# Nanobody mutations at the surface of a VRR-NUC domain-containing protein

The target is a VRR-NUC domain-containing protein, of which the sequence used here may be a single domain. The site spans its N-terminus, the helix that follows, and a helical stretch and loop near its C-terminus.

Target sequence: MRESNIEDYLHTRARALGGDYRRVAWIGRKHASDDLILLPGRHLLVECKKPGKKATAGQAREHERLRAAGFEVHVVATTAEIDAILPLN

Starting binder, a 118-residue nanobody: EVQLQASGGGLVQPGGSLRLSCAASGIISSAYPMSWYRQAPGKQREVVATIFSDGSTDYQDSVEGRFTISRDMAKNTVYLQMNSLKPEDTAVYFCNAISDSPGGGEYWGQGTQVTVSS

The two are predicted to dock like this:
């Protein structure tokens, strides 16, 4: 299973819930999460990984900075992990 | 409207096998991820297996190696081959499809009961 499969599932799930998504590029920042998920009342930065892979040390440090700034940040690698952060209909 | 109909459940002894089918009507295509979920009494629904548009799959750890999800594109049908069944596999099984097409969304079938009892 590829990272793109997990990312596509994330995006499709967000849209199925009536939300949306953006692929984001962070000017002047390395390791920032590439997916912004937009739900009513909830905005998530999500890092998609292949199954069995984890955030790199650089990504983990950036995730900590983003959480300290008030963002909801998640790392997902499976459909079950996506279901845990996005509710089922 | 897209409708999904799950079938193939039943009563089976531990170690047995069942094959579930999920027939779709409407505009379900290989572009949609399709999943099997299950819900045991007193538990939340949980994803069991997913098949993606490129044919790759994702399985819950507890079923990997025992269950196989597959798709017949010509028939708009997704299957779950369940082997080496255990009592803990007892649940109502649901198929699911999600779509980001305009007017799309999340679609659930009616469930089919699988009971594994000695």
């Amino acid at each position: 299973m590829r990272e793109s499969n997990i990312e596509d599932y994330l995006h499709t799930r967000a849209r199925a819930l009536g939300g949306d998504y953006r692929r984001v590029a962070w000017i002047g920042r390395k390791h920032a999460s590439d997916d912004l998920i937009l739900l009513p009342g909830r905005h998530l930065l999500v890092e998609c990984k292949k199954p069995g892979k984890k955030a790199t040390a650089g990504q983990a440090r950036e995730h900590e900075r983003l959480r300290a700034a008030g963002f909801e940040v998640h790392v997902v690698a499976t459909t079950a992990e996506i279901d845990a952060i996005l509710p089922l209909n | 409207e897209v409708q999904l109909q799950a079938s193939g459940g039943g009563l089976v002894q531990p170690g047995g096998s069942l094959r579930l089918s999920c027939a779709a009507s409407g505009i379900i295509s290989s572009a949609y991820p399709m999943s099997w979920y299950r819900q045991a009494p007193g538990k939340q629904r949980e994803v069991v297996a997913t098949i993606f548009s490129d044919g790759s799959t994702d399985y819950q750890d507890s079923v990997e190696g025992r269950f196989t999800i597959s798709r017949d594109m010509a028939k708009n049908t997704v299957y779950l081959q369940m082997n080496s069944l255990k009592p803990e596999d007892t649940a109502v099984y649901f198929c699911n499809a999600i779509s980001d097409s305009p007017g799309g969304g999340e679609y659930w079938g009616q469930g089919t009961q699988v009971t594994v009892s000695s």

All structures and effects on binding come from computational prediction, and none is measured. Numbering is sequential along each chain and follows no antibody scheme. Each mutant is made from, and compared with, the best design so far, called the parent.

In the starting model, the binder's three recognition loops (CDR1, CDR2 and CDR3) lie along the target's N-terminal helix. CDR2 also reaches target T78 and T79, while the binder's framework meets target A80, D83 and L88.

## The CDR3 loop

The first mutation is S101R, at a CDR3 serine with no consistent target contact. The mutant is predicted to roughly match the parent, which is retained. The arginine also finds no steady partner, which probably explains why the added length and charge matter little.

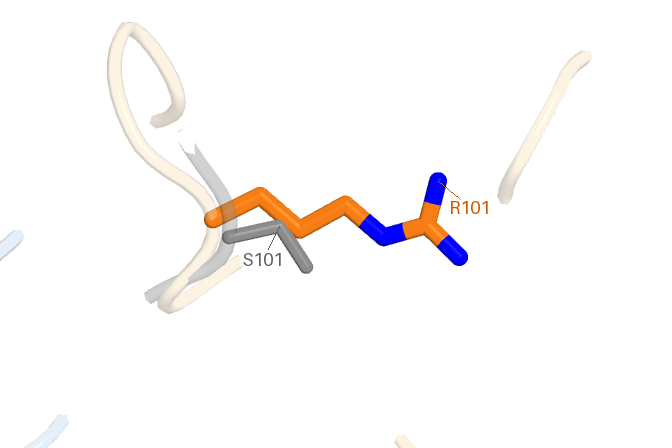
S101R, with no target residue near enough to draw; close-ups show old side chains in gray, new ones in orange and target residues in blue. Throughout, dashed lines are the polar contacts of just the one model drawn; the description keeps to bonds found in a majority of the models.

The next mutant pairs S101R with D100I, replacing an aspartate that rests against target T12. Following these mutations, the complex shows impaired predicted binding, and the parent stays. The model no longer places the binder reliably. Since S101R alone is neutral, D100I is the likelier cause, although the contacts do not show why.

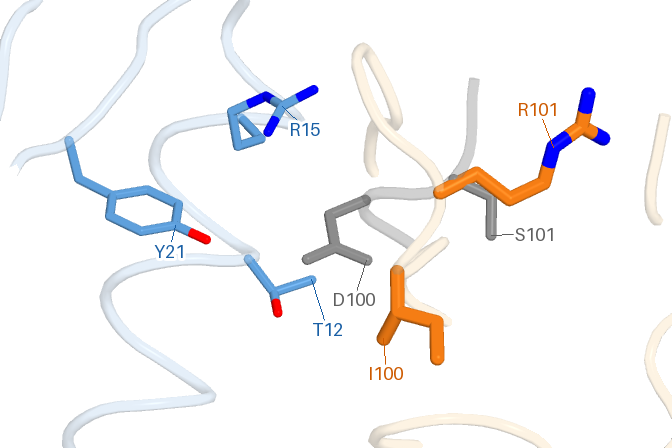
D100I and S101R, with target T12, R15 and Y21.

S101R is then combined with S99N, at a serine that only grazes target T12. In this mutant, the modelled association is much weaker than in the parent, and both mutations are dropped. No dependable binding geometry emerges. Suspicion falls on S99N in this background, but so marginal a contact does not explain the size of the loss.

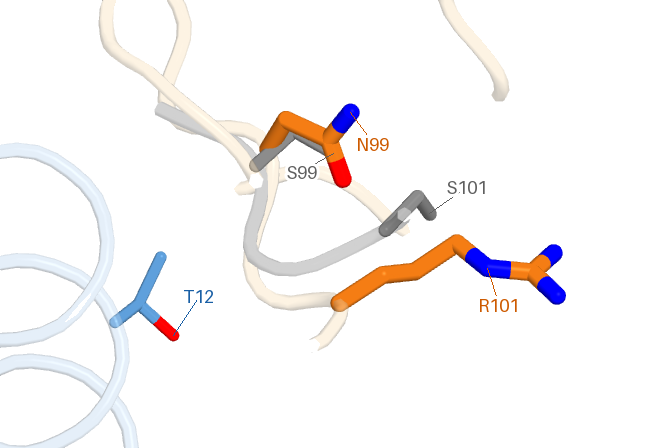
S99N and S101R, with target T12.

## The loops along the target's N-terminal helix

A31G, F52I and D100L alter all three loops. Binder A31 has no regular partner, F52 nestles among target M1, N5, Y9 and T79, and D100 meets target T12. Were the binder to take on this set, the expected result would be a large loss of binding, so it is not adopted. The binder's position becomes uncertain. Removing the broad F52 ring is a plausible cause, but the three effects cannot be separated.

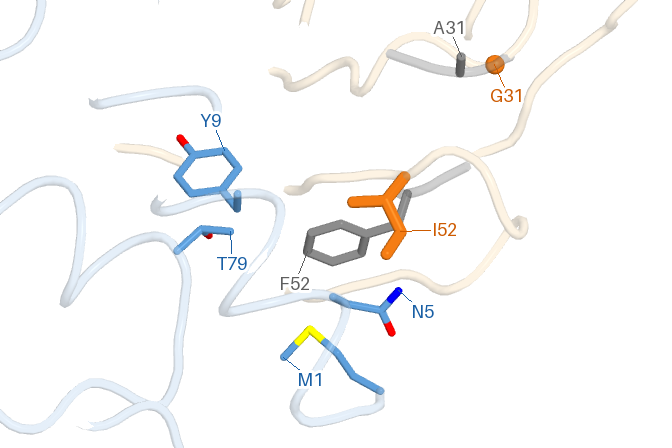
F52I and A31G, with target M1, N5, Y9 and T79.

I98V shortens a CDR3 side chain that lies against target Y9 and T12. The binder bearing it is predicted to stick far less well than the parent, so isoleucine stays. The model yields no trustworthy complex. Valine has just one carbon fewer, suggesting that this position needs enough reach to cover the helix surface.

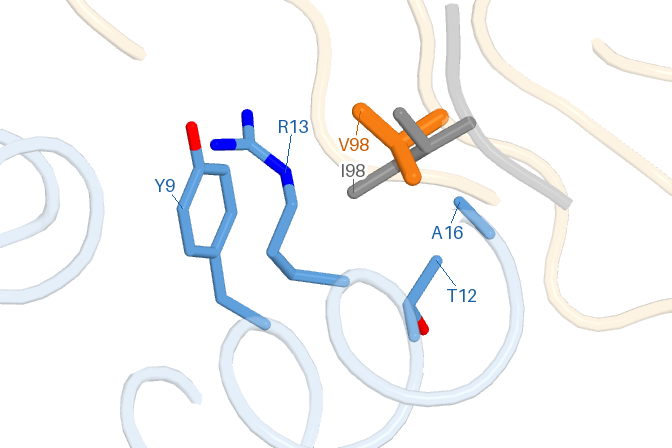
I98V, with target Y9, T12, R13 and A16.

G105L adds a side chain where the binder's CDR3 brushes target A16. This mutant falls far below the parent in predicted binding and is discarded. Its placement is unresolved. Leucine may crowd the helix, or the loop may need a backbone shape that glycine adopts more easily.

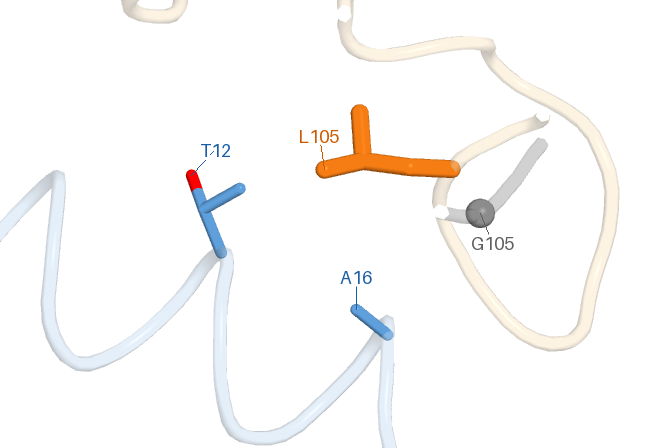
G105L, with target T12 and A16.

F52Y adds a hydroxyl to the CDR2 ring that contacts target M1, N5, Y9 and T79. Following this mutation, computed binding is severely impaired, and phenylalanine is kept. The model cannot settle on an arrangement of the two chains. The site may lack either room for the hydroxyl or a hydrogen-bonding partner to offset its burial.

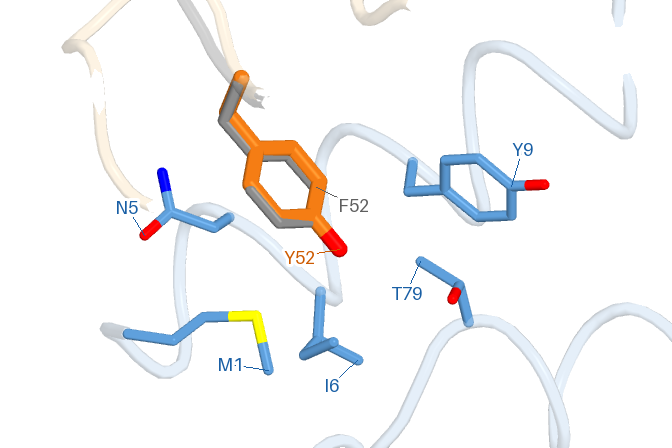
F52Y, with target M1, N5, I6, Y9 and T79.

D54T replaces an aspartate hydrogen-bonded to target N5, and the accompanying G105I replaces the glycine beside target A16. In this mutant, the predicted attachment is far weaker than in the parent, which stands. No reliable contacts can be assigned. The result agrees with G105L in disfavoring bulk at 105, and so says little about D54T itself.

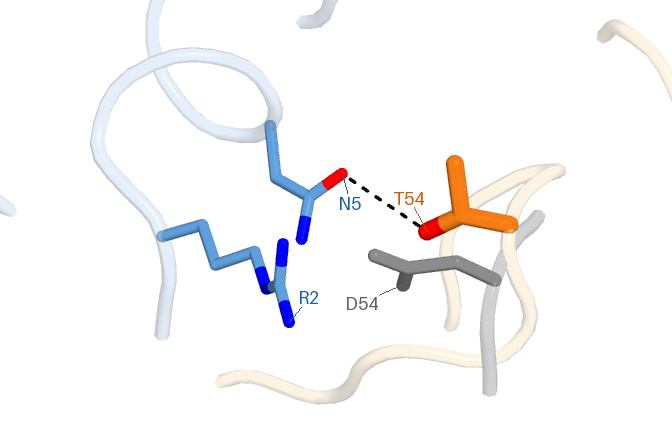
D54T, with target R2 and N5.

F52Y returns with S56G, altering both the ring between target M1, N5, Y9 and T79 and a serine that hydrogen-bonds to target N5. Adopting the pair would bring a large predicted loss, and the parent is unchanged. The binding mode is poorly defined. F52Y suffices for such a loss, and removing the neighboring serine side chain does not appear to compensate.

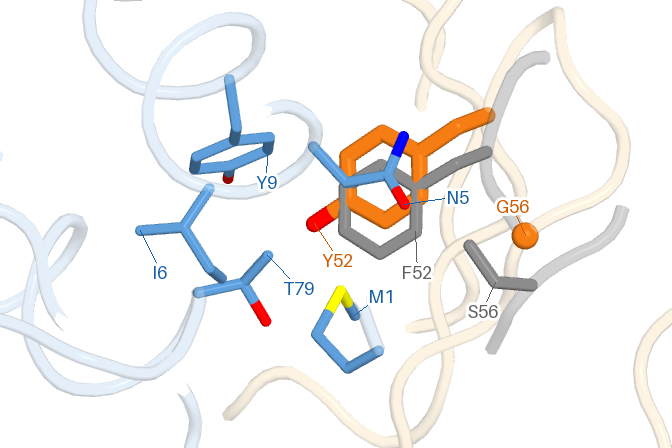
F52Y and S56G, with target M1, N5, I6, Y9 and T79.

F52S replaces the same ring with a small polar group. The binder bearing it is expected to hold the target much less well than the parent and is set aside. It has no convincing docked position. Serine probably leaves a gap between target M1, Y9 and T79. Taken with the tyrosine and isoleucine mutants, this suggests a site closely fitted to a flat, nonpolar ring.

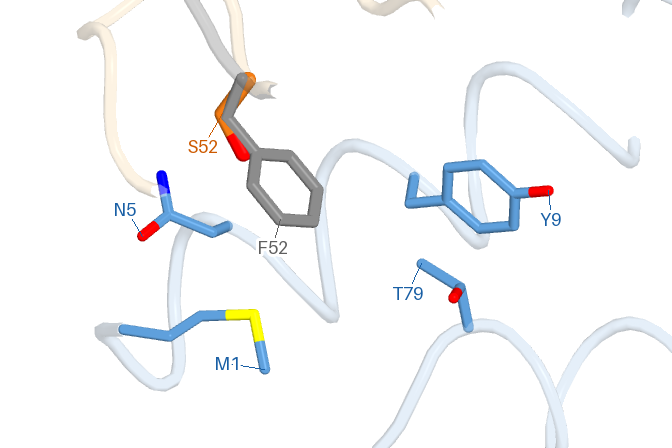
F52S, with target M1, N5, Y9 and T79.

## Contacts around target Y9, T12 and T79

P33I, in CDR1, is combined with D100I and S101R. In the parent, P33 leans on target Y9, D100 meets target T12, and S101 has no steady partner. This set is predicted to outperform the parent and becomes the new parent.

I33 contacts target D8 as well as Y9, I100 keeps the contact with target T12, and R101 remains unengaged. In the framework, V47 gains contact with target T79, while Y37 loses its hydrogen bond to target R13 and its interactions with target D83. Because D100I and S101R without P33I are unfavorable, P33I makes the difference in this background. Isoleucine probably covers more of the helix than the compact proline ring does.

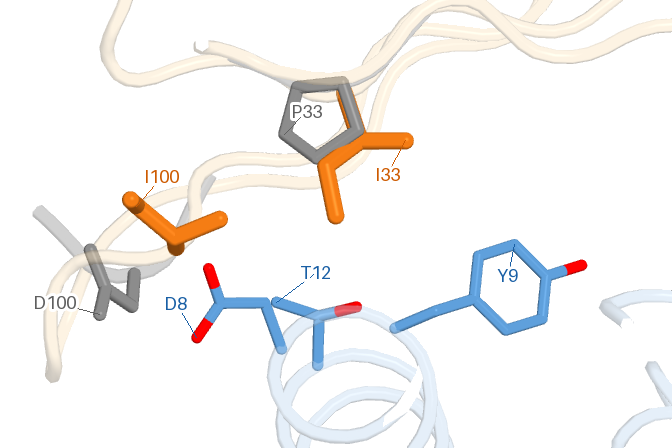
D100I and P33I, with target D8, Y9 and T12.

D58T and E106P remove two acidic side chains. Binder D58 touches target M1 and T78 and hydrogen-bonds to both the backbone and side chain of target T79, while E106 forms a salt bridge with target R13. Following these mutations, predicted binding drops sharply, and neither is carried forward. The complex cannot be modelled with confidence. Threonine may be too short to reproduce the aspartate's bonds, and proline cannot form a salt bridge, so either could be responsible.

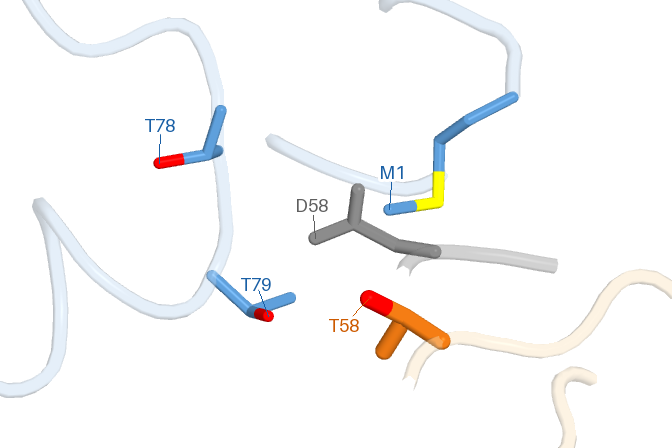
D58T, with target M1, T78 and T79.

I98L moves the branch point of a side chain that, in the current parent, contacts only target T12. In this mutant, the computed association is stronger than in the parent, and L98 is carried forward.

The leucine spans target Y9, T12 and R13. Binder Y37 regains its hydrogen bonds to target R13 and D83, and E106 gains contact with target A16, although I100 loses contact with target T12. Leucine branches farther from the backbone than isoleucine or valine, which may let it spread across the helix and seat the neighboring residues better.

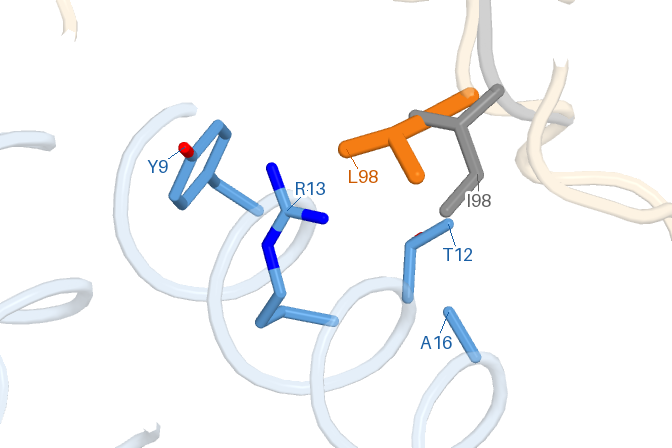
I98L, with target Y9, T12, R13 and A16.

## CDR2 and the target's N-terminus

S56N and S99N each replace a serine with asparagine. Binder S56 now touches target M1 and hydrogen-bonds to target N5, while S99 skims target T12. Were the binder to take on both, the predicted result would be improved binding, and this mutant becomes the parent.

Both asparagines keep the partners of the serines, so the contacts do not explain the gain. The longer amide at 56 might meet target N5 at a better angle, but neither mutation is tested alone. S99N belongs to a strongly disfavored mutant of the starting design, so its effect may depend on context.

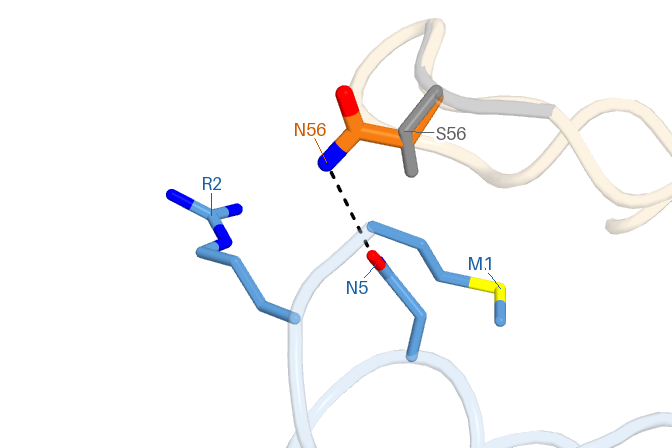
S56N, with target M1, R2 and N5.

The next mutant carries D54G, N56L and L98V. In this parent, D54 forms a salt bridge with target R2 and a hydrogen bond to target N5. Binder N56 engages target M1 and N5, and L98 covers target Y9, T12 and R13. The binder bearing all three mutations is predicted to stick far worse than the parent and is rejected. Its orientation is undetermined. Both side chains that hydrogen-bond to target N5 are gone, and valine at 98 is already unfavorable on its own, so several causes are possible.

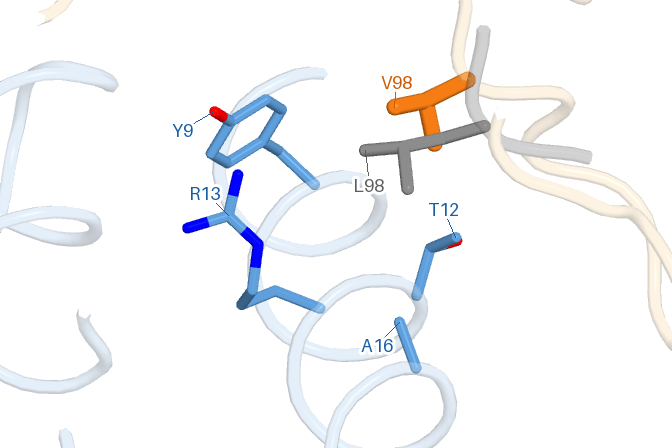
L98V, with target Y9, T12, R13 and A16.

F52Y, D54N and N56I together change the CDR2 residues surrounding target N5, which also reach target M1, R2, Y9 and T79. The set greatly underperforms the parent in the prediction and is not kept. No credible interface is obtained. Asparagine lacks the charge to pair with target R2, and isoleucine cannot hydrogen-bond through its side chain, but F52Y alone could account for the loss.

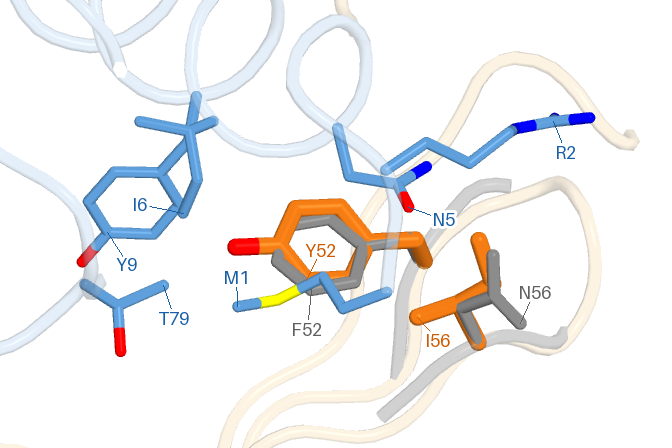
F52Y and N56I, with target M1, R2, N5, I6, Y9 and T79.

N56Y and N99H put rings in place of the asparagine that engages target M1 and N5 and the one that grazes target T12. Following these mutations, the complex shows reduced predicted binding, and both asparagines stay. Y56 loses the contact with target M1 and the hydrogen bond, making only glancing contact with target N5 and P51. H99 remains marginal at target T12. The contacts suggest that tyrosine is too large for position 56, although a contribution from H99 cannot be excluded.

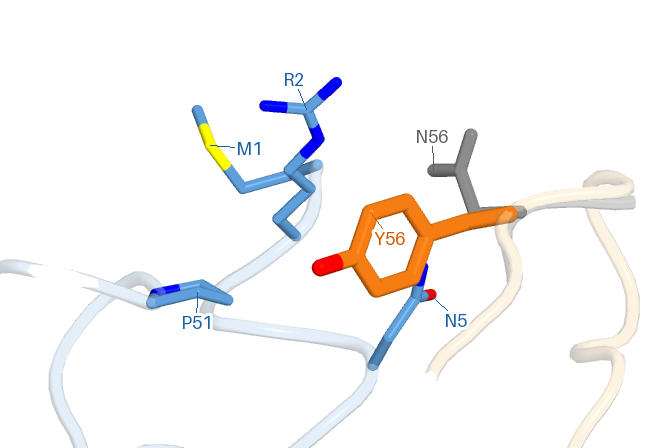
N56Y, with target M1, R2, N5 and P51.

I33A shrinks the side chain against target D8 and Y9, while T50F enlarges one against target T79. In this mutant, the modelled attachment is much weaker than in the parent, which is retained. The model gives no firm placement. Alanine may give up coverage of the helix, and phenylalanine may crowd target T79, but their effects are not separated.

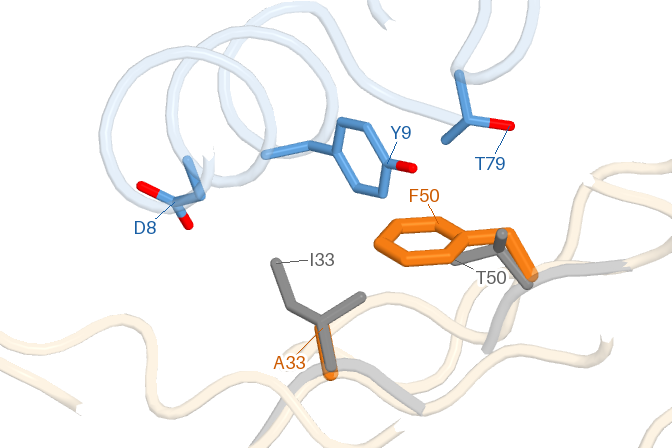
T50F and I33A, with target D8, Y9 and T79.

## The selected design and the target's preferences

The best design carries P33I, S56N, I98L, S99N, D100I and S101R. It is predicted to bind far better than the starting nanobody, and its interface is modelled with confidence.

Final sequence: EVQLQASGGGLVQPGGSLRLSCAASGIISSAYIMSWYRQAPGKQREVVATIFSDGNTDYQDSVEGRFTISRDMAKNTVYLQMNSLKPEDTAVYFCNALNIRPGGGEYWGQGTQVTVSS

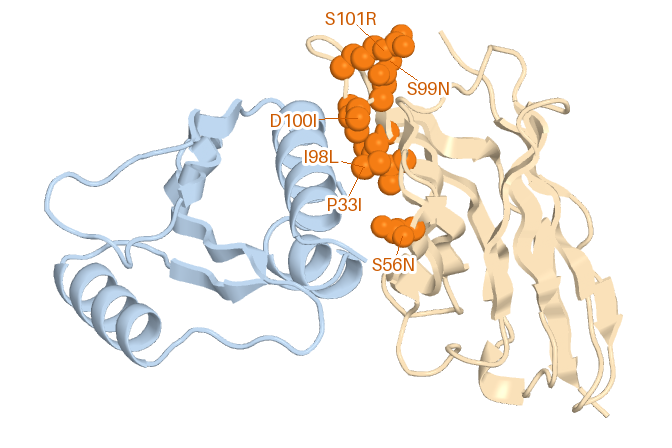
The whole final complex, with the target in pale blue, the binder in pale orange and side chains that differ from the start as orange spheres.

The predictions favor close-fitting nonpolar side chains around target Y9: isoleucine at binder position 33, phenylalanine at 52 and leucine at 98. Polar residues flank this core. The favored design has aspartate at 54 for target R2 and N5, a compact hydrogen-bonding residue such as asparagine at 56 for target N5, aspartate at 58 for target T79, and glutamate at 106 for target R13. These four positions are mutated only in combinations, so their individual importance is less certain.

The binder's framework completes the site. Y37 hydrogen-bonds to target Y9, R13 and D83 and joins R45 and W108 against target L88, while V47 and T50 meet target T79. Of these, only T50 is varied, so the others are supported by their contacts alone. Positions 99 to 101 contribute little direct contact, although changes at 99 and 100 can still shift the prediction.

The clearest things to avoid, according to the predictions, are replacing F52, even with tyrosine, shortening position 98 to valine, and putting a bulky side chain in place of G105. Combinations that remove the polar contacts of CDR2, or that shrink position 33 while enlarging position 50, are also disfavored.